# Reading nanobody mutants against a bacterial dioxygenase domain

The target is a bacterial Fe2OG dioxygenase domain-containing protein.

Target sequence: MKEIVHYSDNTIVIKKLLEDIVCDSLIRESEAVGFDDAPITTSSGPVMRQDIRNNTRVIIDRADMADQMWRLCRDYMFDEFKGRIAIGLNERFRFYRYDKGEQFDWHHDGYYERDNGERSQFTLMFYLNDDYIGGTTDFGEFSITPEKGDALLFWHHQIHRGSPVISGTKYVIRTDVMYSNRT

Starting nanobody, numbered sequentially along the chain: QVQLQESGGGLVQAGGSLRLSCAVSGSVSDIEIMGWYRQAPGKQREFVASISSDGTTIYRDSVKGRFTISRDNAKNTVYLQMNSLKPEDTAVYYCNAWGDVYTPSGEPQQYWGQGTQVTVSS

Predicted starting complex, target first:
Amino acid sequence: MKEIVHYSDNTIVIKKLLEDIVCDSLIRESEAVGFDDAPITTSSGPVMRQDIRNNTRVIIDRADMADQMWRLCRDYMFDEFKGRIAIGLNERFRFYRYDKGEQFDWHHDGYYERDNGERSQFTLMFYLNDDYIGGTTDFGEFSITPEKGDALLFWHHQIHRGSPVISGTKYVIRTDVMYSNRT
Amino acid sequence: QVQLQESGGGLVQAGGSLRLSCAVSGSVSDIEIMGWYRQAPGKQREFVASISSDGTTIYRDSVKGRFTISRDNAKNTVYLQMNSLKPEDTAVYYCNAWGDVYTPSGEPQQYWGQGTQVTVSS
């Protein structure tokens, strides 16, 4: 098993989950698709709020990648949480790029629910590089400075931010851990 | 529409206390997390404290043990009790609230107040 660093009851880092060559390939794929400005969600739909979020994003739906990444990470999941069982990853991958001065201010994550009632409860982040300065992932009680290939797992309700990148470019992927219907 | 209004700010000497309140009005049934952020002149807005509907609290390290967040669901109000105040706590304090958001957005709906000034003199 990979090394696990516990930060809180609902927040862990899985060290070196992805190989360097996989991280490099994912960066190239995301740049080939192209990043765009990322909105926030409001009651009136998506809104650009550069004072809250000014990083960029590309969304790629890949069921094959969800299956592949699930096989790598499944043994590290919170297997049962709030009456549901972990079953896989959301096929919707959010690729984020942070250039110098870019950030995503304090927020919590929303959940994804499928038509069949399966719903996500945990955020799973993959850090694709570490050759930048700044750009920590901050929680209220602690900050995380991940290394290339690390994965971060945390409960959606954890307030967090991507702090400003001081130099370089930060690349991360977000997906969600999907949980079963209640039985 | 949800609206947030802060009150309770003011001038206080170092070591003193203040209690901030944030009244929530409008369609409030979907508010999962409420919290406080602050912004000093020339600095980025920073997290102070949050409280979930189930009572779970999270605090910024620098205020832990001095500040207490609480929530009165019947009044749709969140409070921040600030004790042992320091000049470094001087900022505009903003209340915020977060809805619980399901597919497809993945990001929660958020609401912000207008802010209340807290000034701590040395």

All structures and binding effects here are computed predictions, not laboratory measurements.

## 1. T103V

Is binding lost with T103V?

Result: No, a gain is predicted. The starting nanobody has no reliable pose, but this mutant settles with V103, in CDR3, grazing target Y111. Trading a hydroxyl for a methyl may suit that aromatic neighbor, though so light a contact explains little. This becomes the working design.

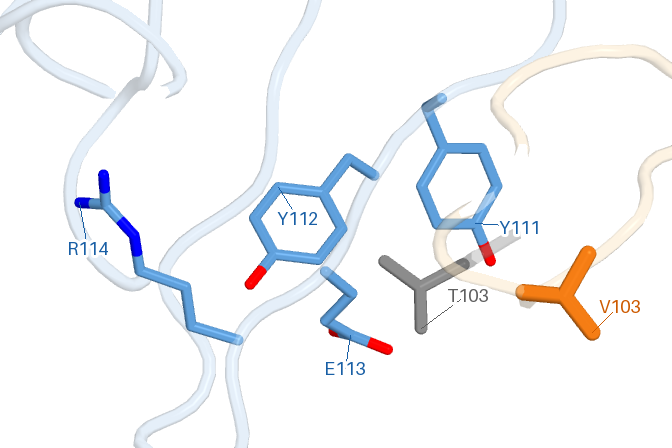
T103V near target Y111, Y112 and E113, with the old side chain gray, the new one orange and target residues blue. The close-ups each come from a single predicted structure, whose polar contacts are dashed; the description keeps to bonds found in a majority of the models.

## 2. I33Q+V103W

Can I order I33Q+V103W without worrying about losing binding?

Result: No, predicted binding drops, and the pose becomes uncertain. I33, in CDR1, rests against target H108 and H157. Polar glutamine may suit those rings less, or tryptophan may be too bulky at 103. Neither replacement is kept.

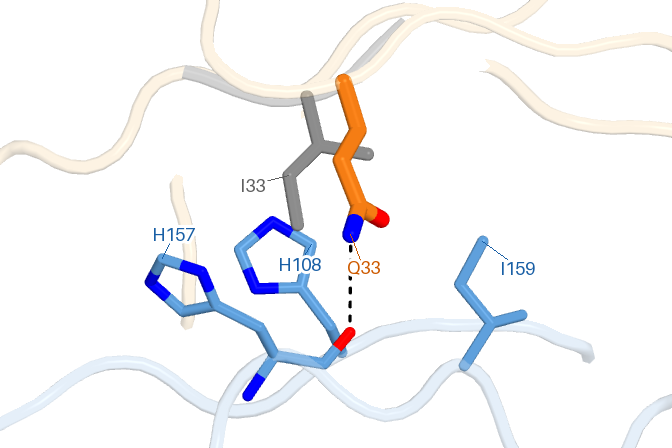
I33Q beside target H108, H157 and I159.

## 3. I58T

Any binding penalty from I58T?

Result: Yes, a predicted penalty. I58, in CDR2, brushes the target loop at H157, Q158 and I159, while the mutant cannot be placed reliably. Threonine may be too short to reach that loop, and I58 stays.

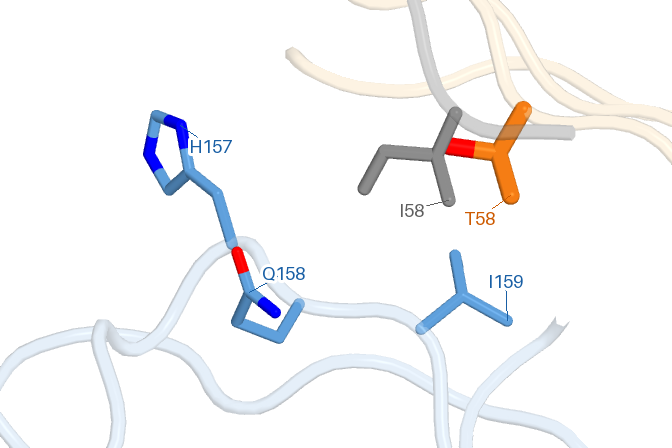
I58T beside target H157, Q158 and I159.

## 4. Y59V+D100R+Q110R

Will Y59V+D100R+Q110R let the binder engage the target more strongly?

Result: No, less strongly in the model, with no dependable pose. In the working design, Y59 in CDR2 skims target G140 and E141. In CDR3, D100 lies against target Y111, and Q110 shares a backbone hydrogen bond with target T41. Added positive charge may be unwelcome near an arginine-rich surface, but the causes cannot be separated. All three are discarded.

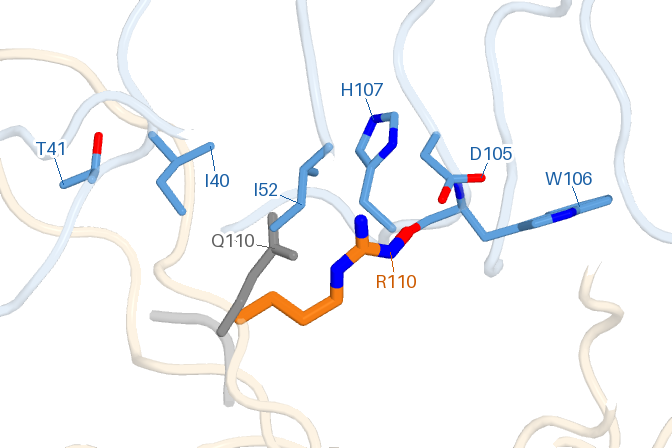
Q110R with target I40, T41, W106 and H107.

## 5. I58S+Y59R

Is binding lost with I58S+Y59R?

Result: Yes, predicted binding declines, and the mutant is set aside. With the pose unresolved, nothing suggests that R59 pairs with target E141. Serine, like threonine, may fall short of the target's H157 loop.

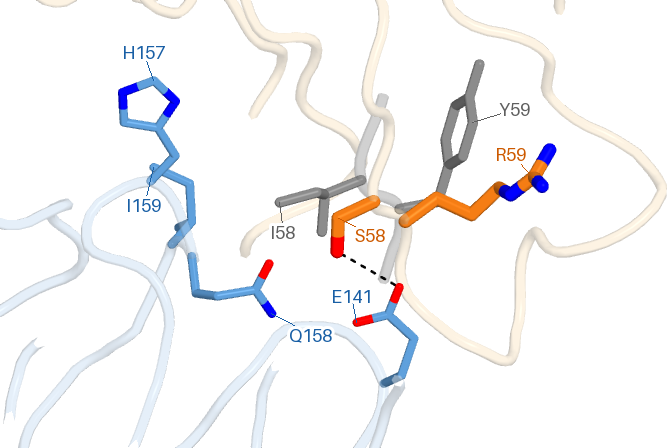
I58S+Y59R near target E141, H157, Q158 and I159.

## 6. Y59E+D100F

Can I order Y59E+D100F without worrying about losing binding?

Result: No, binding is expected to drop. Phenylalanine could in principle stack on target Y111, while E59 could be repelled by target E141. Without a trustworthy pose, neither idea can be checked. The working design is unchanged.

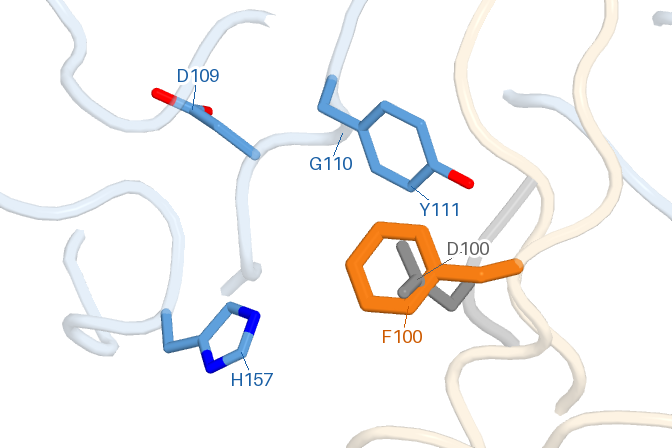
D100F near target D109, G110 and Y111.

## 7. I58Q+S105D

Any binding penalty from I58Q+S105D?

Result: None; the prediction is a large bonus. Where isoleucine only brushed the loop, Q58 packs against target Q158 and I159 and hydrogen-bonds to the backbone of target H157 and I159. In CDR3, S105's backbone hydrogen bond to target R94 gives way to a salt bridge between D105 and R57, on a target strand.

Binder S52 also gains a hydrogen bond to target H157. Both replacements plausibly help by matching polar partners, and both are kept.

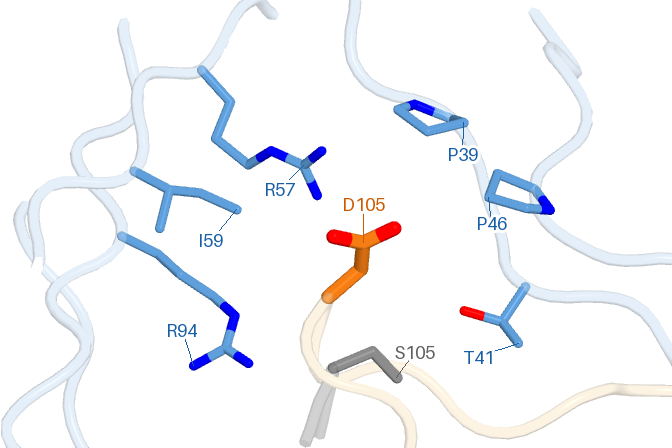
S105D with target R57, I59 and R94.

## 8. S50R+D100E

Will S50R+D100E let the binder engage the target more strongly?

Result: No, far less strongly in the prediction, and no clear pose survives. S50, in CDR2, sits just beside target I159, where arginine may not fit. Lengthening D100 could also disturb its packing against target Y111. Both are dropped.

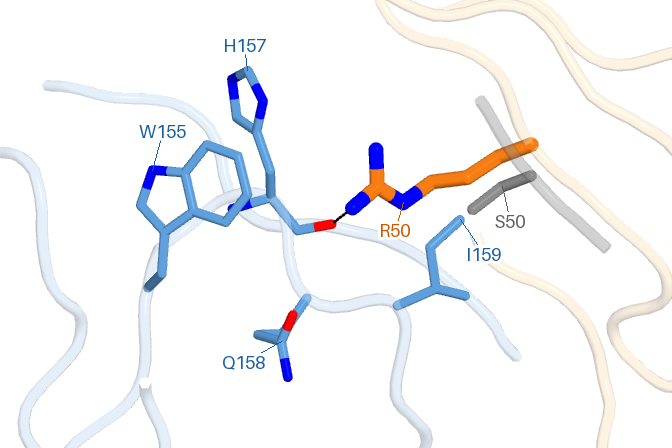
S50R near target W155, H157, Q158 and I159.

## 9. I33P+G106A+P108T

Is binding lost with I33P+G106A+P108T?

Result: Yes, modelled binding declines as the pose shifts. P33 retains both histidine contacts. In CDR3, however, A106 lacks glycine's backbone hydrogen bonds to target G110 and R174, and T108 leaves target H108, D109 and G110 for T41 and F104. Binder F47 and D61 lose target G140.

Glycine's flexibility and proline's rigidity may together shape this part of CDR3. The working design stands.

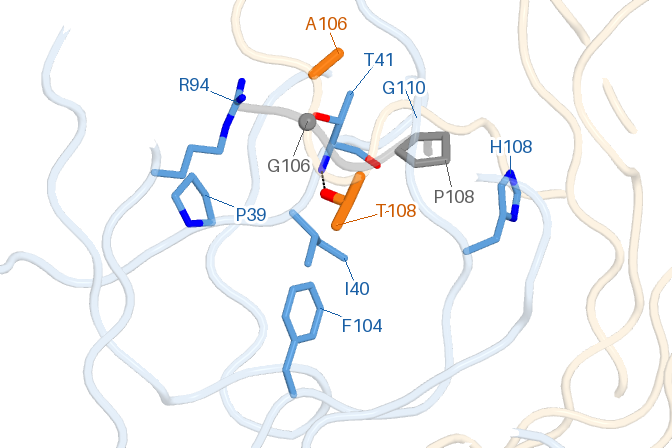
P108T+G106A with target T41, R94, F104, H108 and G110.

## 10. Y59N+D105L

Can I order Y59N+D105L without worrying about losing binding?

Result: No, the model expects a drop. N59 keeps tyrosine's faint contacts, but L105 holds target R57 only through a backbone hydrogen bond. The missing salt bridge is the likelier cause, and neither replacement goes forward.

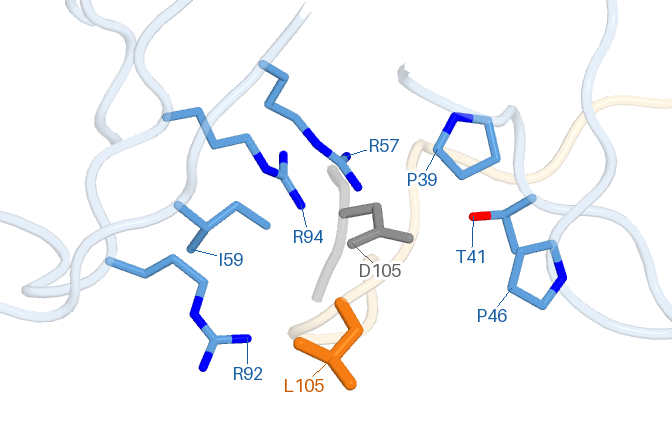
D105L among target R57, I59, R92 and R94.

## 11. Y102P+Q109I

Any binding penalty from Y102P+Q109I?

Result: None; a bonus is predicted. In CDR3, Y102 packs against target Y111 and Y112, whereas P102 meets Y111 and E113. I109 still lies against target T42 and S43 but lacks glutamine's hydrogen bond to the S43 backbone, and binder D100 leaves target Y111.

These contacts do not explain the gain, although proline may stiffen the loop usefully. Both join the working design.

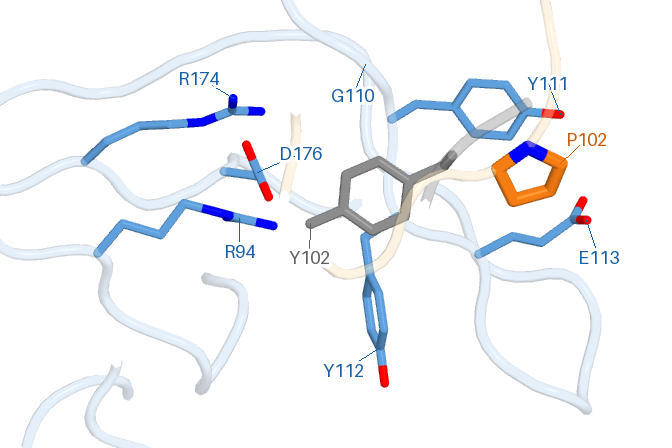
Y102P beside target Y111, Y112 and E113.

## 12. W98Y+E107P

Will W98Y+E107P let the binder engage the target more strongly?

Result: Yes, more strongly in the model. In CDR3, W98 packs against target H107 and H108, while Y98 keeps H108 and hydrogen-bonds to its backbone. P107 gives up glutamate's salt bridge with target R53 but rests against both F104 and H107.

Binder G106 loses its backbone hydrogen bonds, and D105 gains contact with target I59. Better ring packing may outweigh the lost bonds. Both replacements are carried forward.

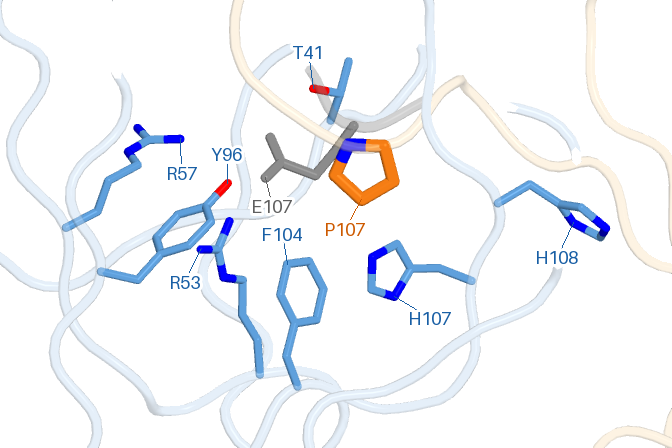
E107P near target R53, F104 and H107.

## 13. S52T

Is binding lost with S52T?

Result: Yes, computed binding declines. S52, in CDR2, hydrogen-bonds to target H157, whereas T52 merely grazes W155 and H157. The extra methyl may misalign the hydroxyl in this setting. Binder D105 also loses target I59. The working design retains serine.

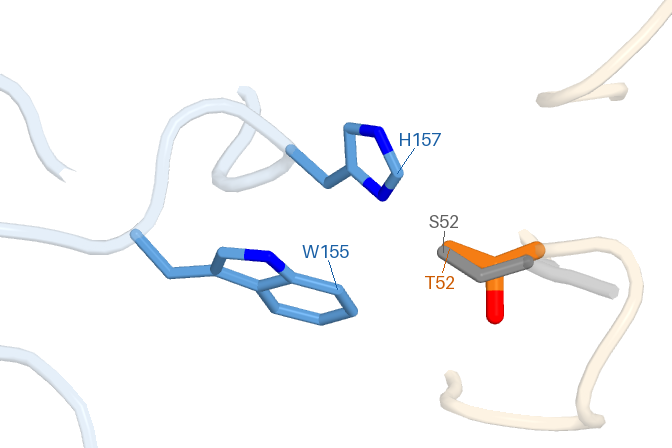
S52T beside target W155 and H157.

## 14. Q58I+P102Y

Can I order Q58I+P102Y without worrying about losing binding?

Result: No, predicted binding drops sharply. I58 touches target Q158 but cannot make glutamine's hydrogen bonds, and Y102 only skims target T41, Y111 and E113. Binder D61 and K64 also lose target G140 and E141. This double reversal supports keeping Q58 and P102, without showing which matters more.

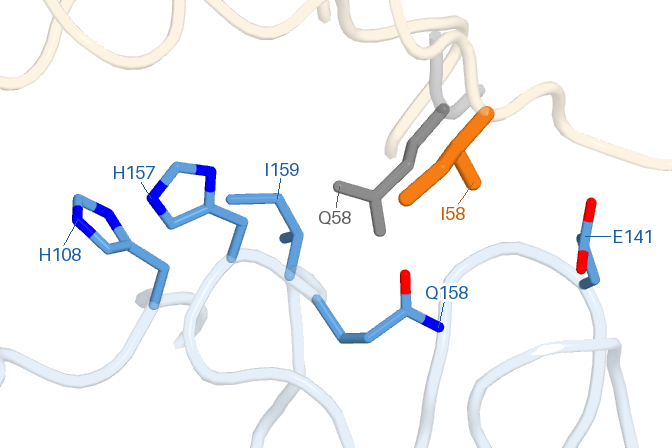
Q58I with target H157, Q158 and I159.

## 15. Y98W+D105S+I109Q

Any binding penalty from Y98W+D105S+I109Q?

Result: Yes, a large predicted penalty. D105, which now forms a salt bridge with target R92, becomes a serine with only glancing contacts. W98 packs more broadly but lacks the hydrogen bond to target H108, while Q109 gains a backbone hydrogen bond to target T41. The lost charge is a plausible cause, though not isolated. None is kept.

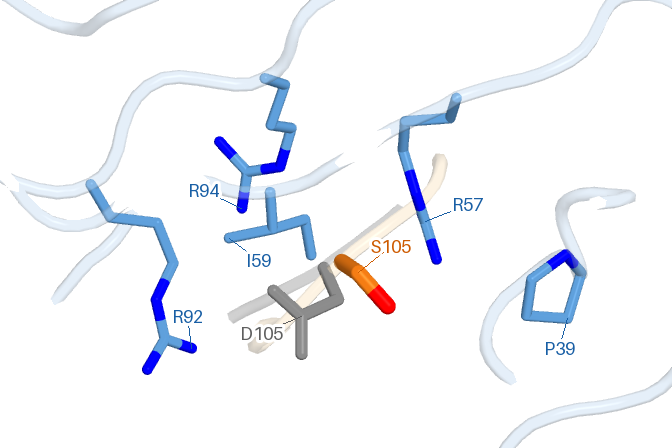
D105S among target R57, R92 and R94.

## 16. S52T+G99E+P104D

Will S52T+G99E+P104D let the binder engage the target more strongly?

Result: Yes, more strongly by prediction. In CDR3, D104 keeps proline's backbone hydrogen bond to target R94 and takes over the salt bridge with R92, while binder D105 pairs with target R53, R57 and R94. Position 99 has no stable target contact before or after, and T52 packs against target H157 instead of hydrogen-bonding.

Since S52T alone was unfavorable, the added negative charge probably drives the gain, most directly through D104. All three are kept.

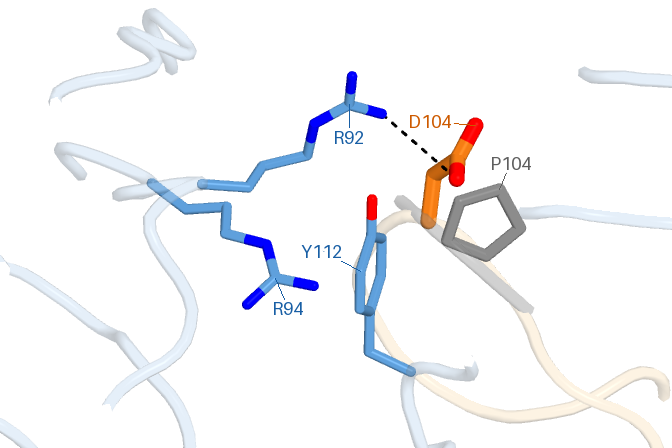
P104D with target R92, R94 and Y112.

## What the predictions favor

The best design is mutant 16, with a confidently modelled interface and far better predicted binding than the start.

Final sequence: QVQLQESGGGLVQAGGSLRLSCAVSGSVSDIEIMGWYRQAPGKQREFVASITSDGTTQYRDSVKGRFTISRDNAKNTVYLQMNSLKPEDTAVYYCNAYEDVPVDDGPPIQYWGQGTQVTVSS

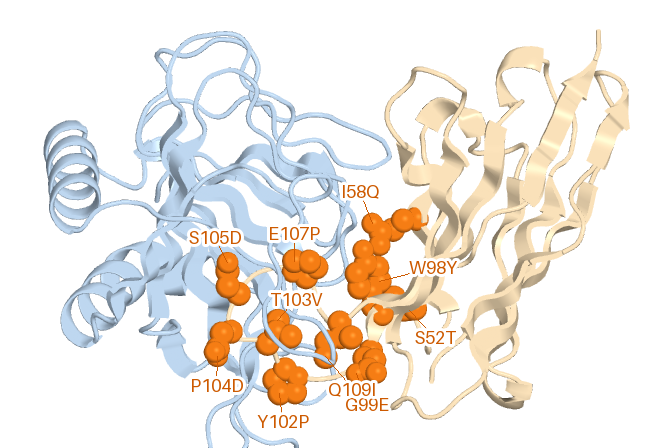
The final complex, with the target pale blue, the binder pale orange and side chains that differ from the start as orange spheres.

The predictions favor aspartates at binder positions 104 and 105, facing target R53, R57, R92 and R94. Around them, compact residues fit the target's loops: P102 and V103 by Y111, G106 bonded to the G110 backbone, P107 against F104 and H107, P108 along H108 to G110, and I109 against T41 to S43.

At the target's H157 loop, the models favor a long polar side chain, Q58, that reaches the backbone. Binder I33 and Y98 pack against target H108, while framework F47, D61 and K64 hold the target's G140 and E141.

The models argue against removing the charge at binder position 105, shortening 58, putting arginine at 50, or replacing G106 and P108 together. Every mutant altering Y59 or D100 also fares worse. Most of this evidence comes from combined replacements, so it supports these combinations more firmly than any single residue.